The starting design is a 94-residue helical minibinder, set against a glutathione S-transferase from the Terrabacteria group. All structures and binding outcomes here are predictions from a modelled interface, not measurements.

Target sequence: MTDHIVHLTERSLWEEARARGTYEISTRGRTLQEEGFIHCSTRAQLPGTAARFFAGLDDLVVLVIDPDRLGVPLKWEAPKPGAEEFPHIYGPLAVDAVVEVEEWGVTPR

Starting design: MRREVRIMLRGARRFRRNPRLLEEFRREAREEFERRGLRYYVDMALNILDSLVRLNDEEAAELFETVLSYLDENDLEFMREFLEFLMEFMRRNR

This is the structural model for those sequences.
Amino acid sequence: MTDHIVHLTERSLWEEARARGTYEISTRGRTLQEEGFIHCSTRAQLPGTAARFFAGLDDLVVLVIDPDRLGVPLKWEAPKPGAEEFPHIYGPLAVDAVVEVEEWGVTPR
Amino acid sequence: MRREVRIMLRGARRFRRNPRLLEEFRREAREEFERRGLRYYVDMALNILDSLVRLNDEEAAELFETVLSYLDENDLEFMREFLEFLMEFMRRNR
Repeated sequence: MTDHIVHLTERSLWEEARARGTYEISTRGRTLQEEGFIHCSTRAQLPGTAARFFAGLDDLVVLVIDPDRLGVPLKWEAPKPGAEEFPHIYGPLAVDAVVEVEEWGVTPR
Repeated sequence: MRREVRIMLRGARRFRRNPRLLEEFRREAREEFERRGLRYYVDMALNILDSLVRLNDEEAAELFETVLSYLDENDLEFMREFLEFLMEFMRRNR
């Protein structure tokens, strides 16, 4: 059983990455270069991520990522001691590590 | 209406009518909170504010109430400090 991690992003950013071969956005408003890693989530964490960082945005997709295909470090880190840990990908995400792309089912306002 | 919602809506209304003031606030907030090691939290709060500025008061209130329901104690502690910073900023600028 593979424990996939997920990444919420705008469809246009994913489509640009597919053409390029690598995905290099950390989260809304921040590149990998600016942040140093790509913010990811478990599926259970995704609604909270959407509410905190993506509220009100349209046309979002969920990248389903196989950690075994990453080729760069994956670290589980919290924004503050005692807070919930989130998966962080320390480097460019090869598009081949994305095994599925799903529509984000929350209708944005 | 929760106090956090009232304060945030006041800010959103002000910035909806003055986008340059929003840019100045964003810069000041990042400067203050990133210096203190709170980049995650200020990014969260500013992204929420950016979304609210695009909505009318009723929609913004509804969205922000929903967002607050997802915030844990650490998020809420920061949000309250952020809102104090926002109130002071608005006071200095009118």

The binder's helix 3 supplies much of the interface. Its Arg39, Asp43, Asn47 and Ser51 meet a charged stretch of the target running from Arg28 to Glu35, while its Tyr40 and Met44 rest against target Phe53. Helix 4 lies along the target from Pro47 to Ala55, and helix 5 offers acidic side chains to target Arg52 and Lys80. Each step alters the parent sequence, meaning the best design so far.

The first step changes Val67 to Met in helix 4, where the valine only grazes target Ala51 and Ala55. The variant underperforms badly in silico and cannot be placed reliably on the target. The gap beside the two alanines may be too narrow for a longer side chain.

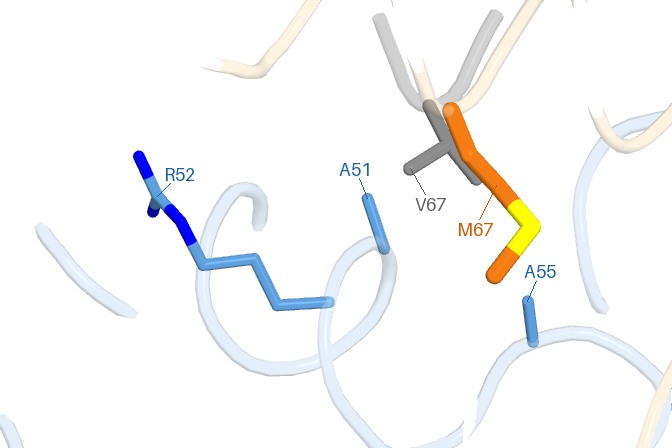
Val67 to Met beside target Ala51, Arg52 and Ala55, with the old side chain in gray, the new one in orange and target residues in blue. The close-ups each come from a single predicted structure, whose polar contacts are dashed; the text goes by what most predictions agree on, which may be fewer bonds.

Next comes Val42 to Ala, at a helix 3 position with no consistent target contact. This design underperforms the parent sequence in silico, and its placement is uncertain. Contacts do not explain the result, though the valine may support the binder's own fold.

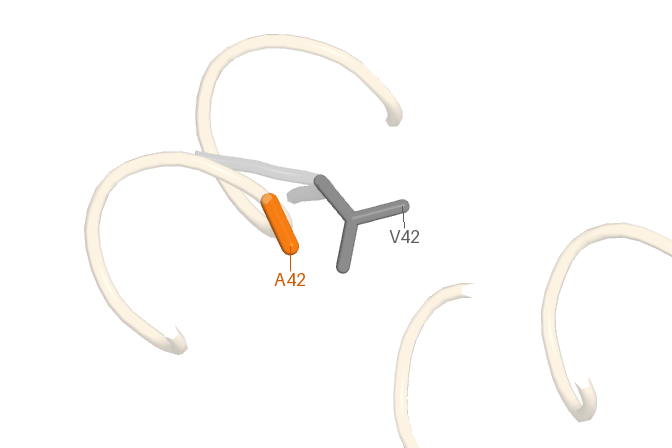
Val42 to Ala, with no target residue near enough to show.

Leu63 to Phe replaces a helix 4 side chain that rests on target Ala55. In silico, it underperforms by a wide margin. No dependable binding mode emerges, perhaps because a rigid ring cannot fit where the leucine does.

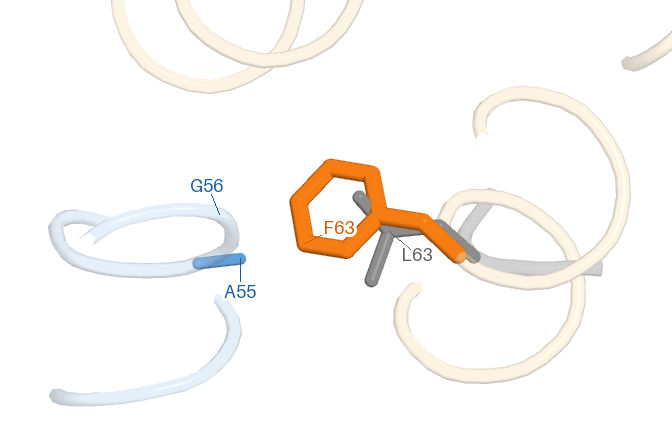
Leu63 to Phe near target Ala55 and Gly56.

Asn56 to Gly alters a binder loop, where the asparagine has no lasting contact with the target. The variant strongly outperforms the parent sequence in silico and takes its place. Glycine also stays clear of the target, but binder Tyr41 now reaches target Pro79, and binder Asn47 packs against target Phe53 and hydrogen-bonds to the backbone of target Arg28. The backbone of binder Tyr70 loses its bond to target Arg52. Glycine allows unusual backbone angles, so the loop may let helix 3 settle more closely.

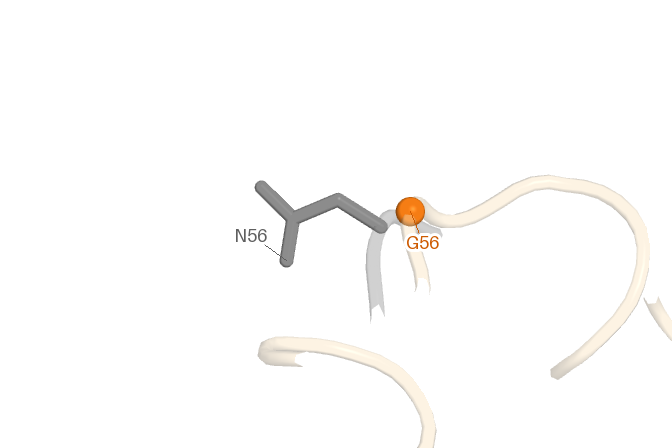
Asn56 to Gly, with no target residue within drawing range.

With Gly56 carried forward, the next step changes Tyr40 to Ser. The tyrosine lies against target Phe53 and Pro79. The substitution underperforms heavily in silico, leaving the binder without a credible placement. Serine is probably too small and polar to cover these nonpolar rings.

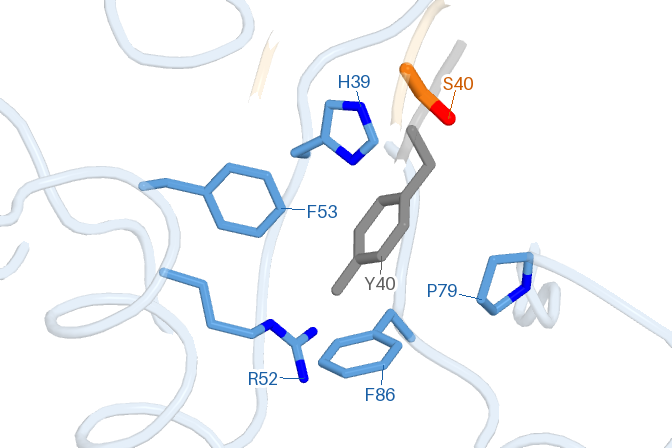
Tyr40 to Ser among target His39, Phe53, Pro79 and Phe86.

Tyr70 to Phe removes the hydroxyl from a helix 4 ring that sits on target Pro47 and Ala51. The result markedly underperforms in silico. Phenylalanine keeps both contacts and restores the bond from its backbone to target Arg52, but the salt bridge from binder Glu77 to target Lys80 disappears. That loss may contribute, since the local packing offers no explanation.

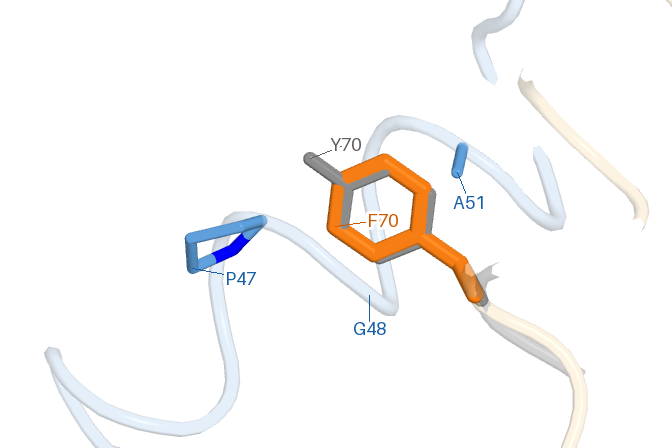
Tyr70 to Phe against target Pro47, Gly48 and Ala51.

In helix 3, Ile48 to Trp enlarges a residue that just brushes target Ala51 and Arg52. It underperforms greatly in silico. Tryptophan hydrogen-bonds to the backbone of target Arg52, but binder Tyr41 leaves target Pro79, binder Asn47 loses its bond to the target Arg28 backbone, and binder Glu77 parts from target Lys80. The bulky ring seems to push the surrounding interface out of position.

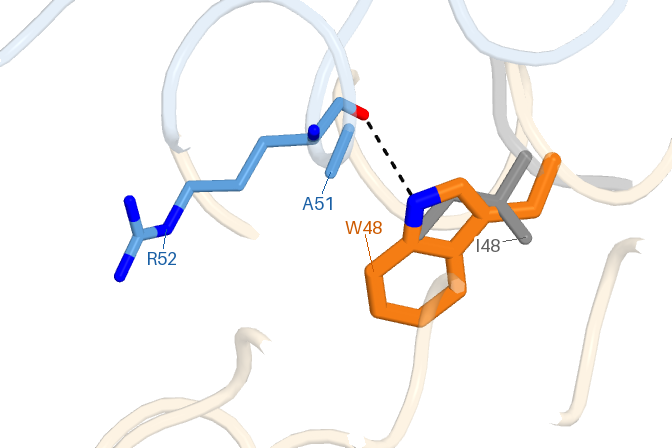
Ile48 to Trp next to target Ala51 and Arg52.

One step combines Arg39 to Asp, Tyr40 to Asp and Ser51 to Lys. On the target, the arginine touches Arg30, bonds to the Glu34 backbone and pairs with Glu35; the tyrosine covers Phe53 and Pro79; and the serine bonds to Arg28 and the Ala55 backbone. Together the substitutions underperform severely in silico, with no trustworthy placement. Lost ring packing and charge repulsion near target Glu35 and Arg28 are plausible causes, but they cannot be separated.

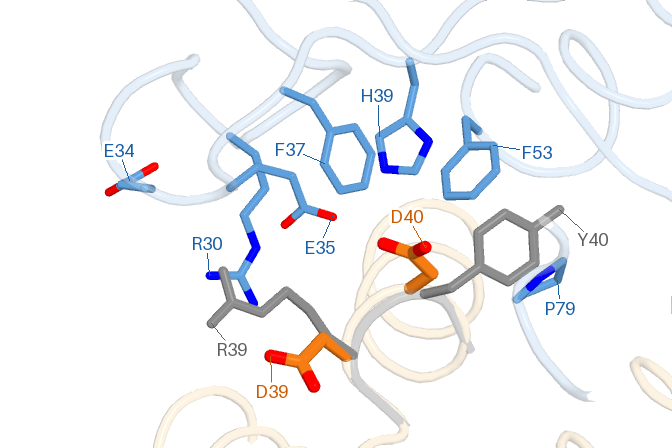
Tyr40 to Asp and Arg39 to Asp, laid onto the earlier design's pose, near target Arg30, Glu35, Phe53 and Pro79.

Another combines Arg30 to Val, Tyr40 to Phe and Tyr41 to Phe. Binder Arg30, in helix 2, sits near the target's like-charged Arg30, while Tyr40 touches target Phe53 and Pro79, and Tyr41 touches target Pro79 and Lys80. In silico the trio underperforms by a long way. Valine makes no regular contact, and both rings leave target Pro79, although Phe40 gains target His39. Binder Glu34 loses its salt bridge to target Arg30, and binder Arg39 loses its packing there and its bond to the target Glu34 backbone. These losses may outweigh any relief of repulsion.

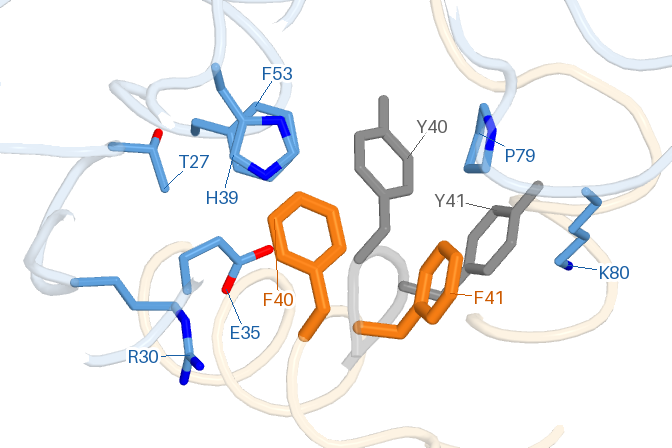
Tyr40 to Phe and Tyr41 to Phe with target His39, Phe53, Pro79 and Lys80.

Asp50 to Trp changes a helix 3 residue in glancing contact with target Arg28. This variant outperforms the parent sequence in silico and replaces it. Tryptophan touches that arginine just as lightly, so the contacts leave the gain unexplained.

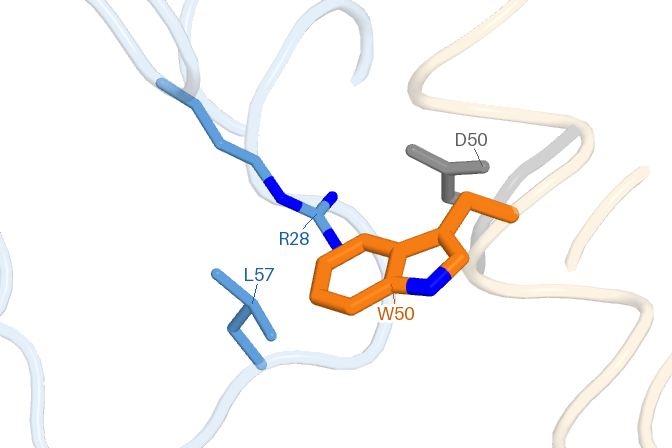
Asp50 to Trp near target Arg28 and Leu57.

On the parent sequence bearing Gly56 and Trp50, Asp43 to Gln neutralizes a residue that packs and forms a salt bridge with target Arg30, close to the like-charged target Glu35. It underperforms sharply in silico. Glutamine keeps the packing and bonds to the backbone of target Arg28, but the salt bridge is gone, and binder Arg39 no longer packs against target Arg30. In this setting the new bond apparently fails to repay the losses.

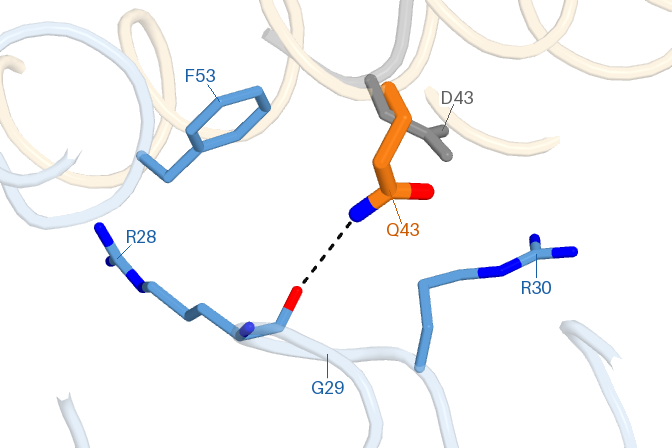
Asp43 to Gln beside target Arg28, Gly29, Arg30 and Phe53.

The following step joins Asp43 to Gln, Trp50 to Asp and Tyr70 to Phe. Beforehand, the aspartate pairs with target Arg30, the tryptophan skims target Arg28, and the tyrosine rests on target Pro47 and Ala51. The combination outperforms in silico and becomes the parent sequence. Binder Gln43 hydrogen-bonds to both target Arg30 and the target Arg28 backbone, and packs against target Arg30 and Phe53. Binder Asn47 gains a bond to the Phe53 backbone, while binder Arg39 again loses its packing. Asp50 and Phe70 keep their predecessors' contacts. Since Gln43 and Phe70 each fare much worse when introduced singly, their value seems to depend on context, and no one substitution can take the credit.

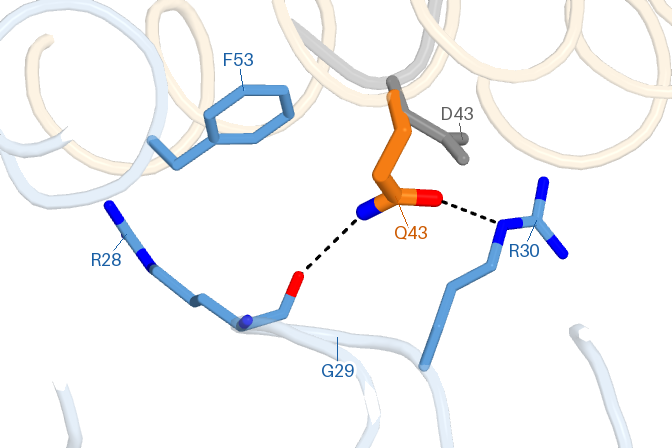
Asp43 to Gln in the combined variant, with target Arg28, Gly29, Arg30 and Phe53.

Met44 to Val, Val67 to Met and Phe70 to Met are then made together. The old side chains respectively lean on target Arg52 and Phe53, graze target Ala51 and Ala55, and cover target Pro47 and Ala51. This design underperforms drastically in silico and finds no reliable position. Met67 alone has a similar effect in the starting design and may be enough here, so the other two cannot be judged.

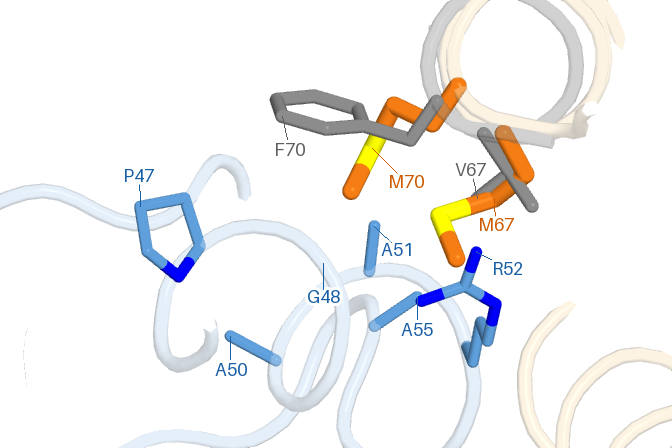
Phe70 to Met and Val67 to Met, laid onto the earlier design's pose, by target Pro47, Ala51, Arg52 and Ala55.

Glu62 to Arg reverses a charge in helix 4, at a position with no stable target contact. The variant roughly matches the parent sequence in silico and is not kept. Arginine only just reaches target Arg109, which suggests a peripheral site where charge matters little.

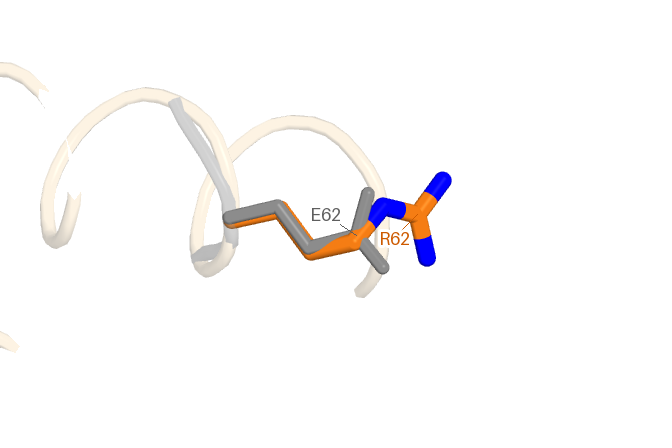
Glu62 to Arg, with no target residue close enough to appear.

Asp72 to Ala trims a binder loop residue that, in the current parent sequence, forms a salt bridge with target Arg52. In silico it underperforms steeply, and the binding mode becomes uncertain. The charge pair probably helps anchor the loop between helices 4 and 5.

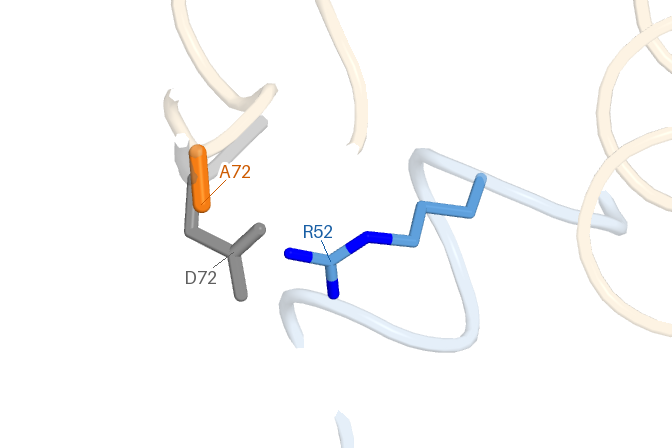
Asp72 to Ala opposite target Arg52.

Back in helix 3, Tyr40 to Ile, Met44 to Arg and Ser51 to Thr come as a set. On the target, the tyrosine now touches His39, Phe53 and Pro79, the methionine touches Arg52 and Phe53, and the serine bonds to Arg28 and the Ala55 backbone. The set far underperforms the parent sequence in silico. The binder adopts a different pose, with Ile40 out of contact, Arg44 on target Gly71 and Pro73, and Thr51 on target Ala94. Losing a ring while bringing positive charge toward target Arg52 may disfavor the original site.

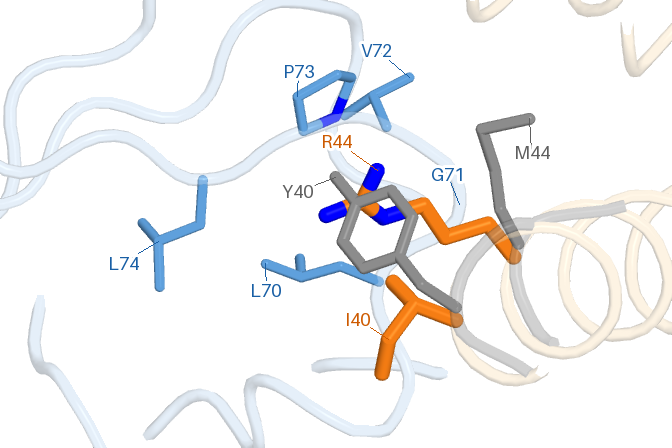
Met44 to Arg and Tyr40 to Ile, with the old binder laid onto the new pose, near target Gly71, Val72 and Pro73.

Glu77 to Trp replaces the helix 5 partner in a salt bridge with target Lys80. The substitution underperforms substantially in silico. Tryptophan finds no lasting contact, binder Tyr41 slips off target Pro79, and binder Phe70 leaves target Pro47. New packing of binder Arg39 on target Arg30 and binder Leu63 on target Gly56 seems a poor exchange for these contacts and the charge pair.

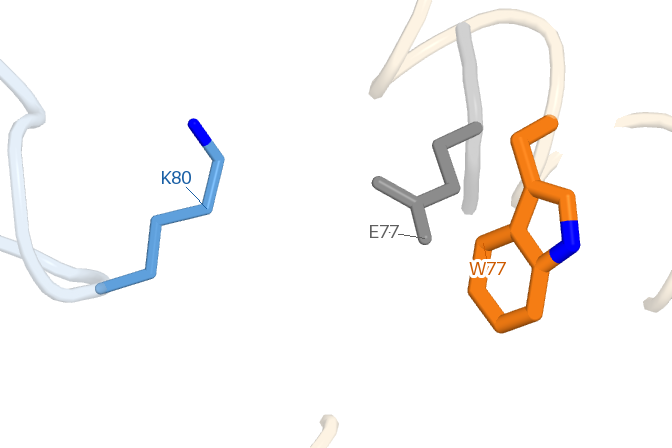
Glu77 to Trp beside target Lys80.

Gln43 to Asn shortens the binder amide that contacts target Arg28, Arg30 and Phe53. By a large margin, it underperforms in silico. Asparagine bonds to target Glu35 instead, and binder Asn47 loses its bond to the target Phe53 backbone. Glutamine's extra methylene likely supplies the reach that an amide needs here.

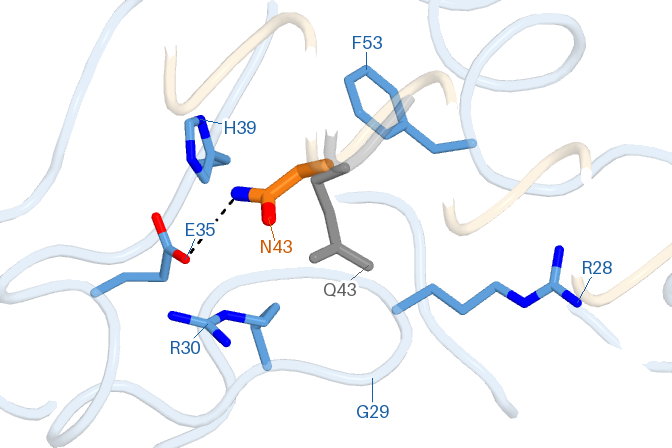
Gln43 to Asn amid target Arg28, Arg30, Glu35 and Phe53.

Tyr41 to Trp enlarges a helix 3 ring that lies on target Pro79 and Lys80. The variant underperforms in silico. Tryptophan keeps both contacts and binder Leu63 gains target Gly56, but binder Phe70 leaves target Pro47, and target Lys80 loses its packing with binder Asn74 and its salt bridge with binder Glu77. The wider ring may disturb how the lysine meets helix 5.

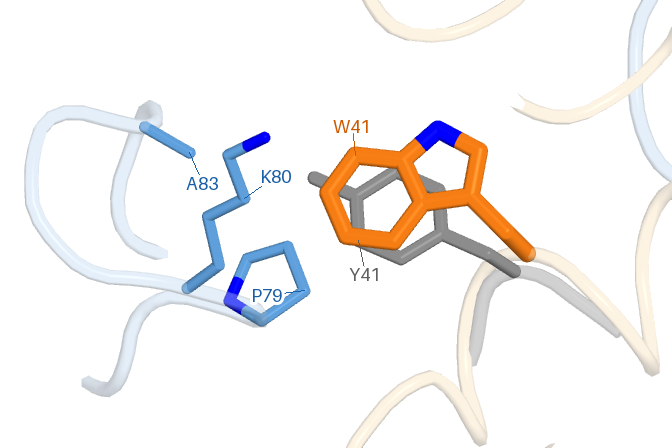
Tyr41 to Trp with target Pro79, Lys80 and Ala83.

The best design overall carries Asp43 to Gln, Asn56 to Gly and Tyr70 to Phe, with position 50 back at its original aspartate. It greatly outperforms the starting design in silico, and its interface is predicted with confidence.

Final design: MRREVRIMLRGARRFRRNPRLLEEFRREAREEFERRGLRYYVQMALNILDSLVRLGDEEAAELFETVLSFLDENDLEFMREFLEFLMEFMRRNR

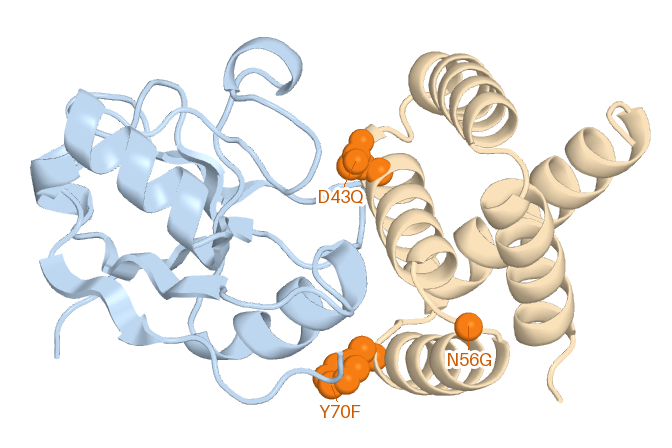
The final complex, with the target in pale blue, the binder in pale orange and the side chains that differ from the start as orange spheres.

Against this target, the predictions favor closely fitted nonpolar packing bordered by polar partners. Binder Tyr40 and Met44 cover target Phe53, and Tyr41 suits target Pro79 and Lys80 better than tryptophan does. Binder Leu63 and an aromatic ring at position 70 lie along the target surface from Pro47 to Ala55. Target Arg52 and Lys80 call for acidic partners, supplied by binder Asp72, Asp75 and Glu77. The target stretch from Arg28 to Glu35 is met by salt bridges from binder Glu34 and Arg39 and hydrogen bonds from binder Gln43, Asn47 and Ser51, though Gln43 is favored only in the variant that also has Asp50 and Phe70. Away from the interface, glycine is preferred to asparagine at binder position 56.

The predictions argue against larger side chains at binder positions 48, 63 and 67, against shrinking Tyr40, Val42 or Gln43, and against removing the negative charges at positions 72 and 77.